# Substitutions in a nanobody against an archaeal HIT domain-containing protein

Target, an archaeal HIT domain-containing protein: MPEDCIFCKFVSGKIKVDFIYESDNFFAFADANPKVKGHTLIIPKKHFVNSMDFPDSLASELFEAIKAVAKIRLKEGFEGFNLVQNNFEAAGQKVMHTHFHILPRKKGDGFRLNGL

Starting binder, a nanobody (VHH): EVQLVESGGGLVQPGGSLRLSCAASGFTISSYAMSWVRQAPGKGLEWIGRIDTGGSTDYNPSLKSLVTISRDNSKNTLYLQMNSLRAEDTATYYCARSDDENGPGYFLMAIWGQGTTVTVSS

Here is the predicted structure of the unmutated complex.
């Protein structure tokens, strides 16, 4: 499983990704598509599947990462953000390595989360 | 056993053309948006473009004039045509199935191929 996990390949450096934030147990990277401005993924360096096996002991460090990424995006001129995590395939999880989306927003941007 | 297998890489002269293939198995490529990405030595990932389920393409503006993404649904195969190749196009090229966790247009790809290497050198 971990050898087939794309995010584990990002963490190990087998596929090099530019980080916009790194802490002891997390890093964050932006979407490589230049047309998807500011969408950022925050992932733990260790392979957990989703919230159900994610350790509670990492919660404070996770929220530090969320705030740091959000501050970067707000300084770039965004006016808010969604924090989204999908748990299991039925809720739309497609990569089985825990990840949190930061979706930066502006008033009137026309974006809607699927099904909301 | 979902798989993507890239092929067609190799050594090519500057100014040349090359078509990469990505054979899909275990799923129907026309049911998903499909993407190409690349990574030059020592560089980060660079998104090339995608083809959606309806056949519409979207490209990285910096590469749009050099590349064409297409697919052949009868062969379950995705293609990347590259023209006027330059030394800076030397990279490993990956195909990937784009999945829509949080709406279309976001770069989240759960299934990647192993990559095929293109070297542009005289």
């Amino acid at each position: 499983m971990p050898e087939d996990c794309i995010f584990c390949k990002f963490v190990s450096g087998k596929i090099k990704v530019d980080f916009i934030y790194e802490s002891d147990n997390f890093f964050a990277f932006a979407d490589a598509n230049p047309k998807v401005k500011g969408h950022t993924l925050i992932i733990p360096k260790k392979h957990f599947v989703n919230s159900m096996d994610f350790p509670d002991s990492l919660a404070s460090e996770l929220f530090e990462a969320i705030k740091a990424v959000a501050k970067i995006r707000l300084k770039e001129g965004f006016e808010g953000f969604n924090l989204v995590q999908n748990n299991f395939e039925a809720a739309g999880q497609k990569v089985m390595h825990t990840h949190f989306h930061i979706l930066p927003r502006k008033k009137g941007d026309g974006f809607r989360l699927n099904g909301l | 056993e979902v798989q993507l297998v890239e092929s067609g890489g190799g050594l090519v002269q500057p100014g040349g053309s090359l078509r990469l293939s990505c054979a899909a198995s275990g799923f129907t490529i026309s049911s998903y948006a499909m993407s190409w990405v690349r990574q030059a030595p020592g560089k980060g990932l660079e998104w090339i473009g995608r083809i959606d389920t309806g056949g519409s393409t979207d490209y990285n503006p910096s590469l749009k004039s050099l590349v064409t993404i297409s697919r052949d649904n009868s062969k379950n195969t995705l293609y990347l045509q590259m023209n006027s190749l330059r030394a800076e196009d030397t990279a490993t090229y990956y195909c990937a199935r784009s999945d829509d966790e949080n709406g279309p247009g976001y770069f989240l790809m759960a299934i990647w191929g192993q990559g095929t290497t293109v070297t542009v050198s005289s």

The site combined target strand residues Val84, His101 and Leu103 with loops around Asp31–His39 and Ala91–His99. The binder's CDR3 lay across this surface, while its framework and CDR2 reached target Ile6, Phe10, Ile15, Lys16 and Ala32–Lys35. Numbering is sequential along each chain and follows no antibody scheme.

All structures and binding changes were computed predictions, not measurements. Each mutant was compared with the baseline, the best design up to that point.

## 1. Asn102→Gly and Pro104→Leu

With Asn102→Gly and Pro104→Leu in CDR3, affinity was estimated to be higher than that of the starting design. Asn102 had hydrogen-bonded to target His101, whereas Gly102 bonded backbone to backbone with target Gly92. Pro104 had only grazed target Asn114, but Leu104 rested against target Val84 and His101. Glycine's flexibility and leucine's hydrophobic reach may both have helped, though neither was tested alone. Both were carried forward.

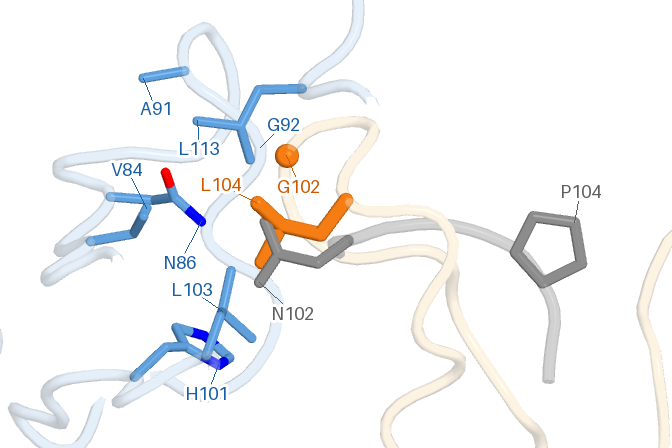
Asn102→Gly and Pro104→Leu, with the old binder overlaid on the new pose, old side chains gray, new ones orange, and target residues including Val84, Gly92 and His101 blue. Throughout, dashed lines are the polar contacts of just the one model drawn; only those that persist from model to model count as bonds in the text.

## 2. Glu101→Asp and Gly103→Tyr

The CDR3 pair Glu101→Asp and Gly103→Tyr was flagged for a large predicted affinity loss. Glu101 had hydrogen-bonded to target His99, His101 and the Lys94 backbone, while Asp101 only brushed target Gly92 and Lys94. Binder position 103 lost its backbone bond to target Asn114, and Gly102 its bond to target Gly92. The loop appeared to have lost its polar anchoring, and the pair was dropped.

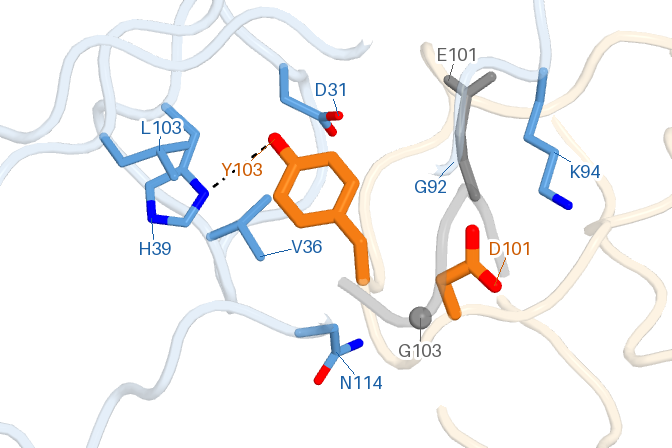
Glu101→Asp and Gly103→Tyr near target Gly92, Lys94 and Asn114, with the old binder overlaid on the new pose.

## 3. Glu101→Asp

The main finding for Glu101→Asp alone was that it greatly weakened the modelled interaction. Aspartate kept glutamate's hydrogen-bond partners and added target Asn86, but traded packing against target Gln93 and His99 for His101. Farther away, binder Trp47 left target Pro34, and binder Asp58 lost its salt bridge to target Lys35. Reaching the same partners with a shorter side chain may have pulled the binder out of position.

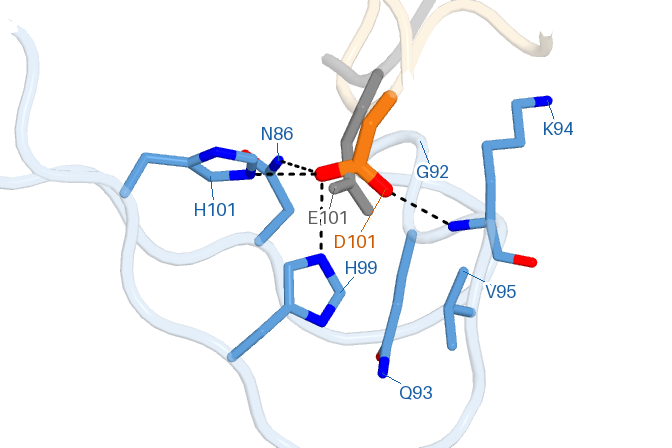
Glu101→Asp among target Asn86, Lys94, His99 and His101.

## 4. Gly103→Glu

Benchmarked against the baseline, Gly103→Glu ranked lower for predicted binding. Glycine's backbone hydrogen bond to target Asn114 gave way to a glancing contact, and the new carboxylate found no partner. Binder Trp47 and Asp58 again disengaged from target Pro34 and Lys35, suggesting a disturbance that spread beyond CDR3.

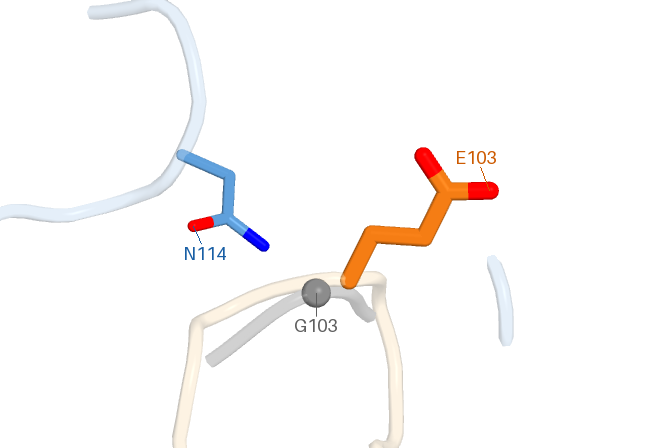
Gly103→Glu beside target Asn114.

## 5. Phe107→Leu

Phe107→Leu versus the baseline came out better for predicted binding. This CDR3 phenylalanine had touched target Asp31 and Ala32 in the starting design but had no stable partner in the baseline, and leucine only skimmed Asp31. The contacts did not explain the gain. Leu107 joined Gly102 and Leu104 in the new baseline.

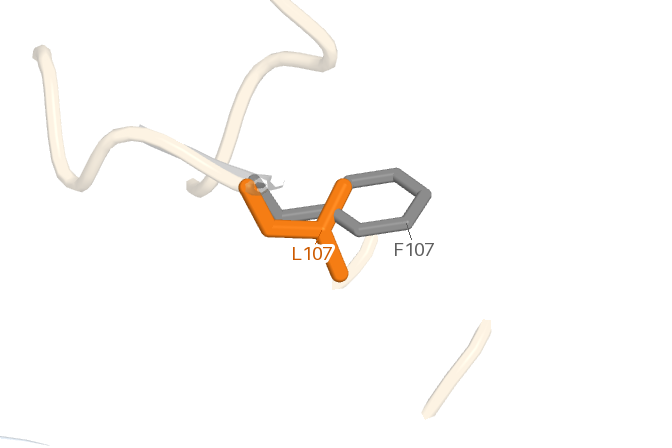
Phe107→Leu, with no target residue near enough to draw.

## 6. Leu104→Lys

The Leu104→Lys mutant's affinity was estimated to be far below the baseline's. Lysine abandoned target Val84 and His101 to lie against Leu113 and bond to the Asn114 backbone. Binder Tyr106 also lost its hydrogen bond to target Asp31, and Trp112 its contact with target Ile15. A charged group probably suited the largely nonpolar strand surface poorly.

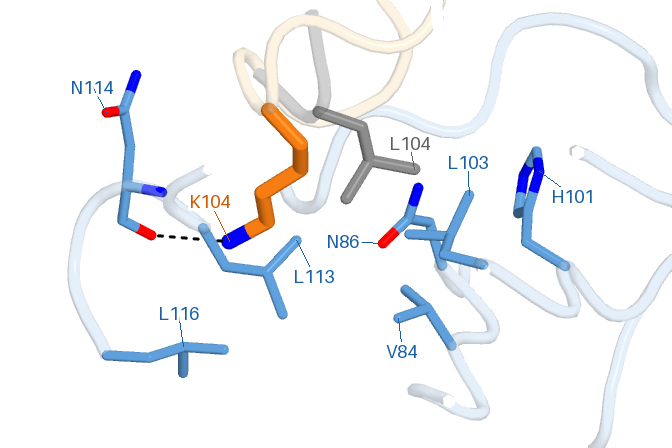
Leu104→Lys with target Val84, His101, Leu113 and Asn114.

## 7. Gly103→Tyr

Gly103→Tyr was flagged as making little difference to predicted affinity. Gly103 had no persistent contact in this baseline, whereas tyrosine lay against target Ala91 and Gly92 and bonded to the Glu89 backbone. However, binder Leu104 left target Val84, and Glu101 switched a hydrogen bond from target His101 to Asn86. Gains and losses may have cancelled, and glycine stayed.

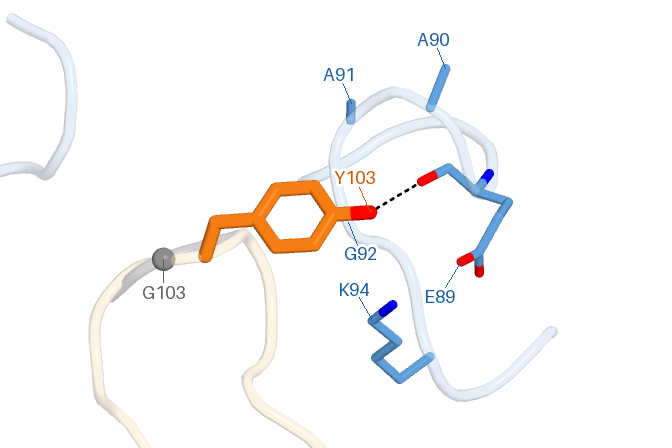
Gly103→Tyr beside target Glu89, Ala91 and Gly92.

## 8. Glu101→Asp and Tyr106→Ile

The point to note about Glu101→Asp with Tyr106→Ile was that the pair weakened the predicted interaction. Tyr106 in CDR3 had hydrogen-bonded to target Asp31 and nestled against Val36, His39 and His101. Isoleucine, lacking a hydroxyl, settled on target Val84, His101, Leu103 and Leu113. Asp101 kept the histidine bonds, but binder Asp58 lost its salt bridge to target Lys35. The added hydrophobic packing apparently did not compensate.

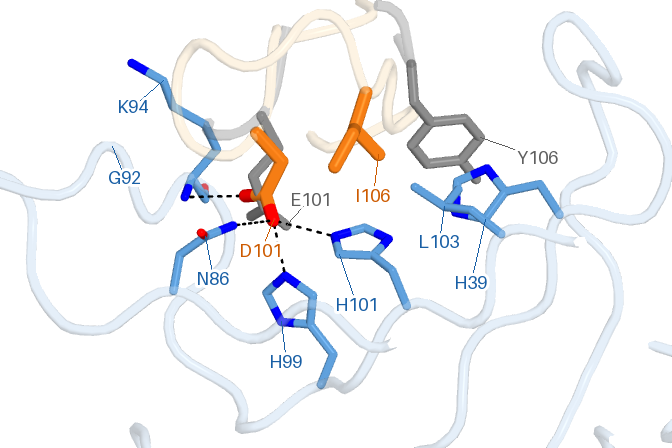
Glu101→Asp and Tyr106→Ile with target His39, His99, His101 and Leu103.

## 9. Asp99→Tyr and Leu104→Asp

Set against the baseline, Asp99→Tyr with Leu104→Asp ranked far lower for predicted binding. In CDR3, Asp99 had leaned on target Lys94, and Leu104 on target Val84 and His101. The mutant could not be placed reliably, so its contacts were unknown. Burying a carboxylate at 104 and removing one beside the lysine were both plausible costs.

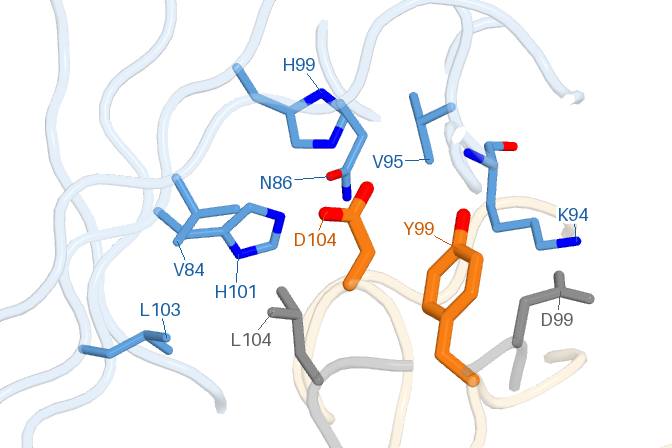
Asp99→Tyr and Leu104→Asp overlaid on the earlier design's pose, near target Val84, Lys94 and His101.

## 10. Leu104→Tyr and Ala110→Val

For Leu104→Tyr with Ala110→Val, computed binding was logged as far worse than the baseline's. Tyr104 kept target Val84 but exchanged His101 for Leu113. Val110, late in CDR3, retained target Lys94 and added Val95. Meanwhile, binder Tyr106 separated from target Asp31, and Leu108 from target Phe7. Extra bulk at either position may have displaced these neighbours.

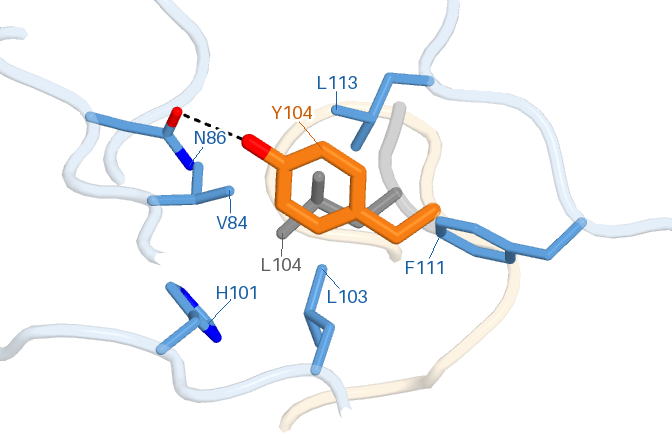
Leu104→Tyr with target Val84, His101 and Leu113.

## 11. Glu101→Asp and Leu104→Met

With Glu101→Asp and Leu104→Met, estimated affinity fell far below that of the baseline. Asp101 still bonded to target His99, His101 and the Lys94 backbone, while Met104 kept target Val84 and swapped His101 for Leu113. These modest changes did not explain so large a drop, although it echoed the result for Asp101 alone. Methionine's own effect remained unresolved.

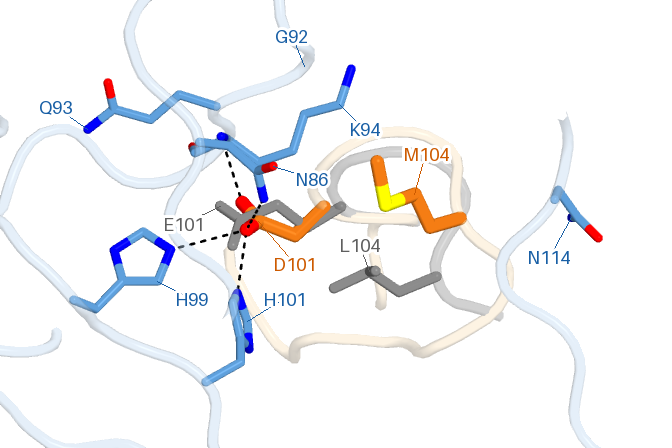
Glu101→Asp and Leu104→Met near target Asn86, Lys94, His99 and His101.

## 12. Tyr106→Asn

Tyr106→Asn drew a flag for a predicted loss of affinity. Asparagine held no lasting contact where tyrosine had engaged target Asp31, Val36, His39 and His101. Binder Leu107 picked up target Val36, while Trp112 lost target Ile15. Although able to hydrogen-bond, asparagine was probably too short to span this part of the site.

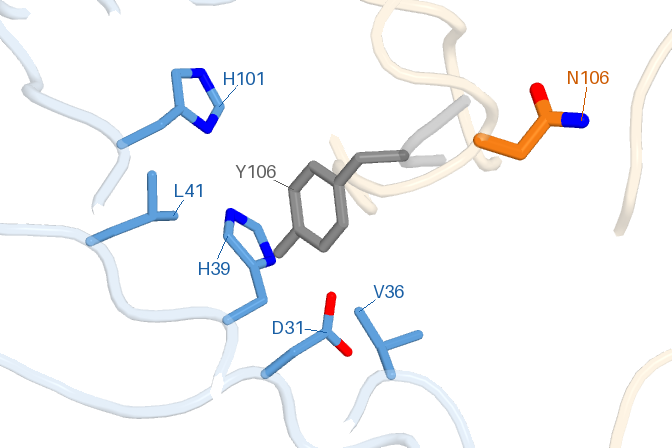
Tyr106→Asn with target Asp31, Val36, His39 and His101.

## 13. Leu108→Tyr

The upshot of Leu108→Tyr was a weaker modelled interaction. This CDR3 leucine had sat against the nonpolar target residues Phe7 and Val95, but tyrosine moved to target His39, Leu41 and His101. The hydrogen bonds from binder Tyr106 to target Asp31 and from binder Gly102 to target Gly92 disappeared. The new ring may have competed with Tyr106 for space.

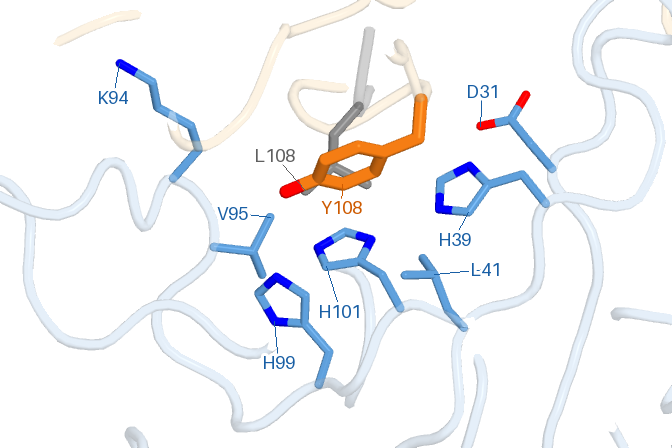
Leu108→Tyr among target His39, Leu41, Val95 and His101.

## 14. Tyr59→Leu

Compared with the baseline, Tyr59→Leu in CDR2 ranked about equally for predicted binding. Tyr59 had bonded through its backbone to target Lys35, which leucine only grazed. Neither that bond nor the ring seemed essential, perhaps because binder Asp58 still held the same lysine. The substitution was not kept.

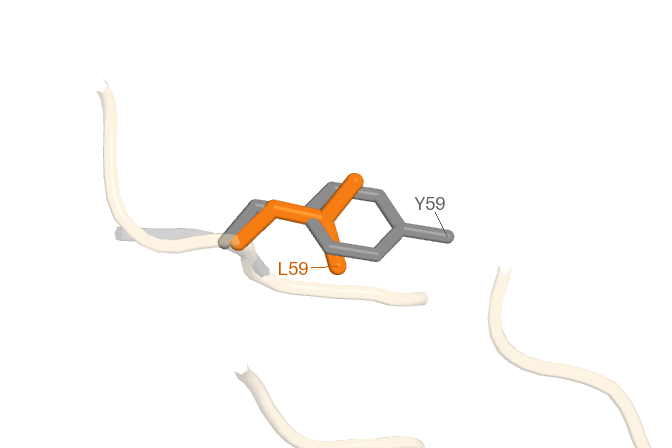
Tyr59→Leu, with no target residue within drawing range.

## 15. Ile29→Phe

Ile29→Phe versus the baseline was entered as roughly equivalent in predicted binding. Neither side chain at this CDR1 position engaged the target consistently, which probably explained the tolerance. Binder Leu108 lost contact with target Phe7 at no evident cost. The baseline stood.

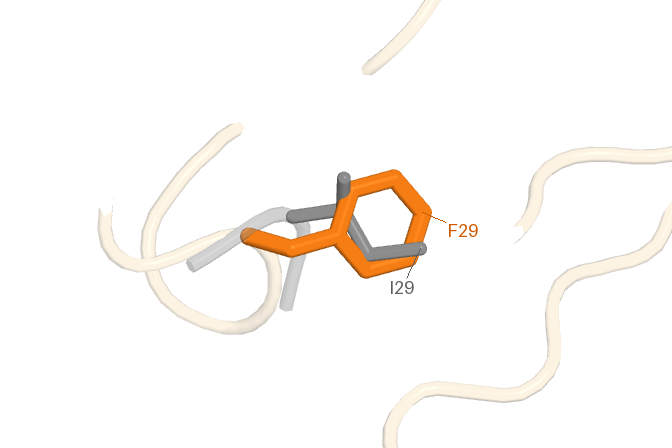
Ile29→Phe, with no target residue close enough to show.

## 16. Ser31→Asp

The Ser31→Asp mutant's affinity was estimated to be close to the baseline's. This CDR1 position had no stable target contact before or after, so the added negative charge presumably had little to attract or repel. Serine was retained.

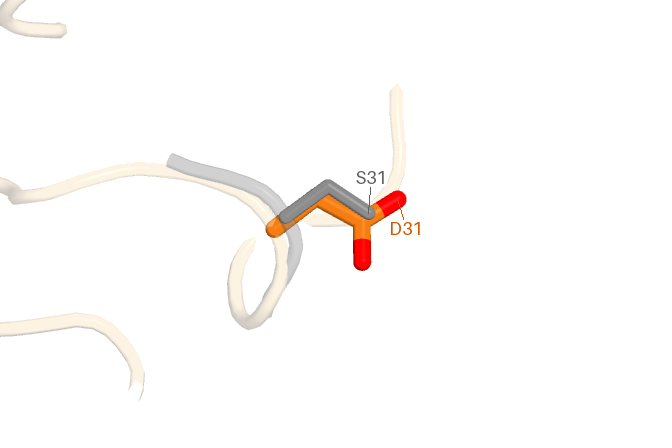
Ser31→Asp, with the target too distant to appear.

## 17. Tyr106→Arg

The flag on Tyr106→Arg was an expected loss of affinity. Arginine reached target Val36 and His39 but gave up Asp31 and His101, and no salt bridge formed with Asp31 despite the complementary charge. A long, flexible side chain appeared to be a poor replacement for a rigid ring with a well-placed hydroxyl.

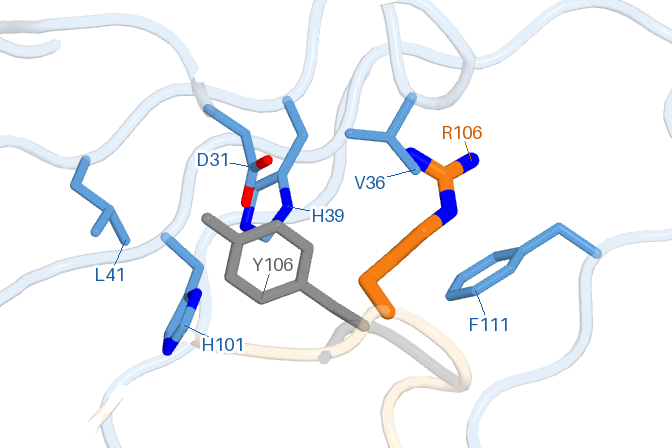
Tyr106→Arg with target Asp31, Val36, His39 and His101.

## 18. Asp99→Glu and Tyr106→Thr

The result for Asp99→Glu with Tyr106→Thr was a much weaker predicted interaction. Glu99 lay against target Lys94 as aspartate had, but Thr106 kept only target His39 from tyrosine's partners. Binder Trp47 and Asp58 also let go of target Pro34 and Lys35. Shrinking residue 106 seemed a likely contributor, though the substitutions were not separated. Neither was kept.

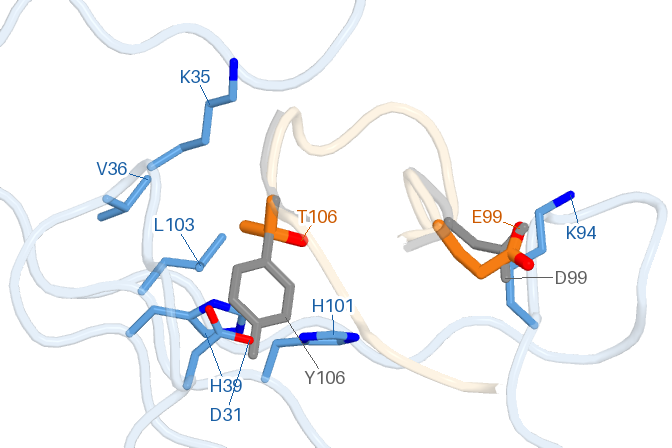
Asp99→Glu and Tyr106→Thr with target Asp31, Lys35, His39 and Lys94.

## The final design and what the target wants

The best design was mutant 5, carrying Asn102→Gly, Pro104→Leu and Phe107→Leu. It ranked far above the start for predicted binding, and its interface was modelled with moderate confidence.

Final sequence: EVQLVESGGGLVQPGGSLRLSCAASGFTISSYAMSWVRQAPGKGLEWIGRIDTGGSTDYNPSLKSLVTISRDNSKNTLYLQMNSLRAEDTATYYCARSDDEGGLGYLLMAIWGQGTTVTVSS

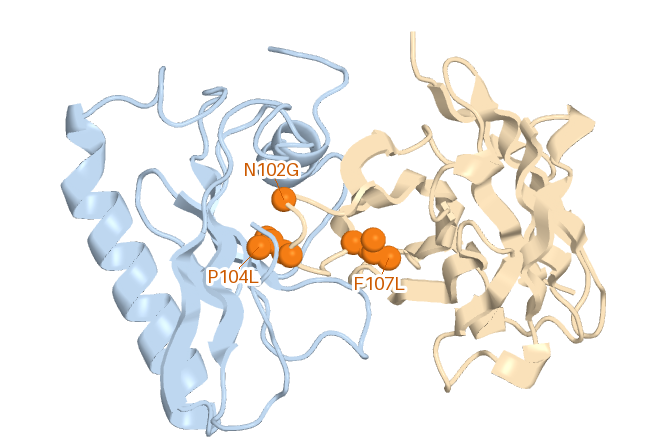
The whole final complex, with the target pale blue, the binder pale orange and side chains that differ from the start as orange spheres.

The predictions favored a CDR3 that combined a polar anchor with closely fitted packing. At binder position 101 they preferred glutamate, reaching target His99, His101 and the Lys94 backbone. At 106 they preferred tyrosine, bonded to target Asp31 and lying against Val36 and His39. Leucine suited 104, against target Val84 and His101, and 108, against target Phe7 and Val95. Gly102 was favored together with Leu104, and Leu107 for reasons the contacts left unclear.

Outside CDR3, binder Trp47 and Asp58 held the target's Ala32–Lys35 loop, and every mutant that lost the Asp58 salt bridge ranked lower. Binder Trp112 covered target Ile6, Phe10 and Ile15. None of these binder residues was substituted, so their importance was inferred from contacts.

The predictions disfavored shortening Glu101, replacing Tyr106, putting lysine at 104 or glutamate at 103, and enlarging Leu108 to tyrosine. Aspartate, tyrosine and methionine at 104 also fared poorly, but were tested only alongside other substitutions. The changes at 29, 31 and 59 made little difference, and even the new contacts of Tyr103 brought no predicted gain.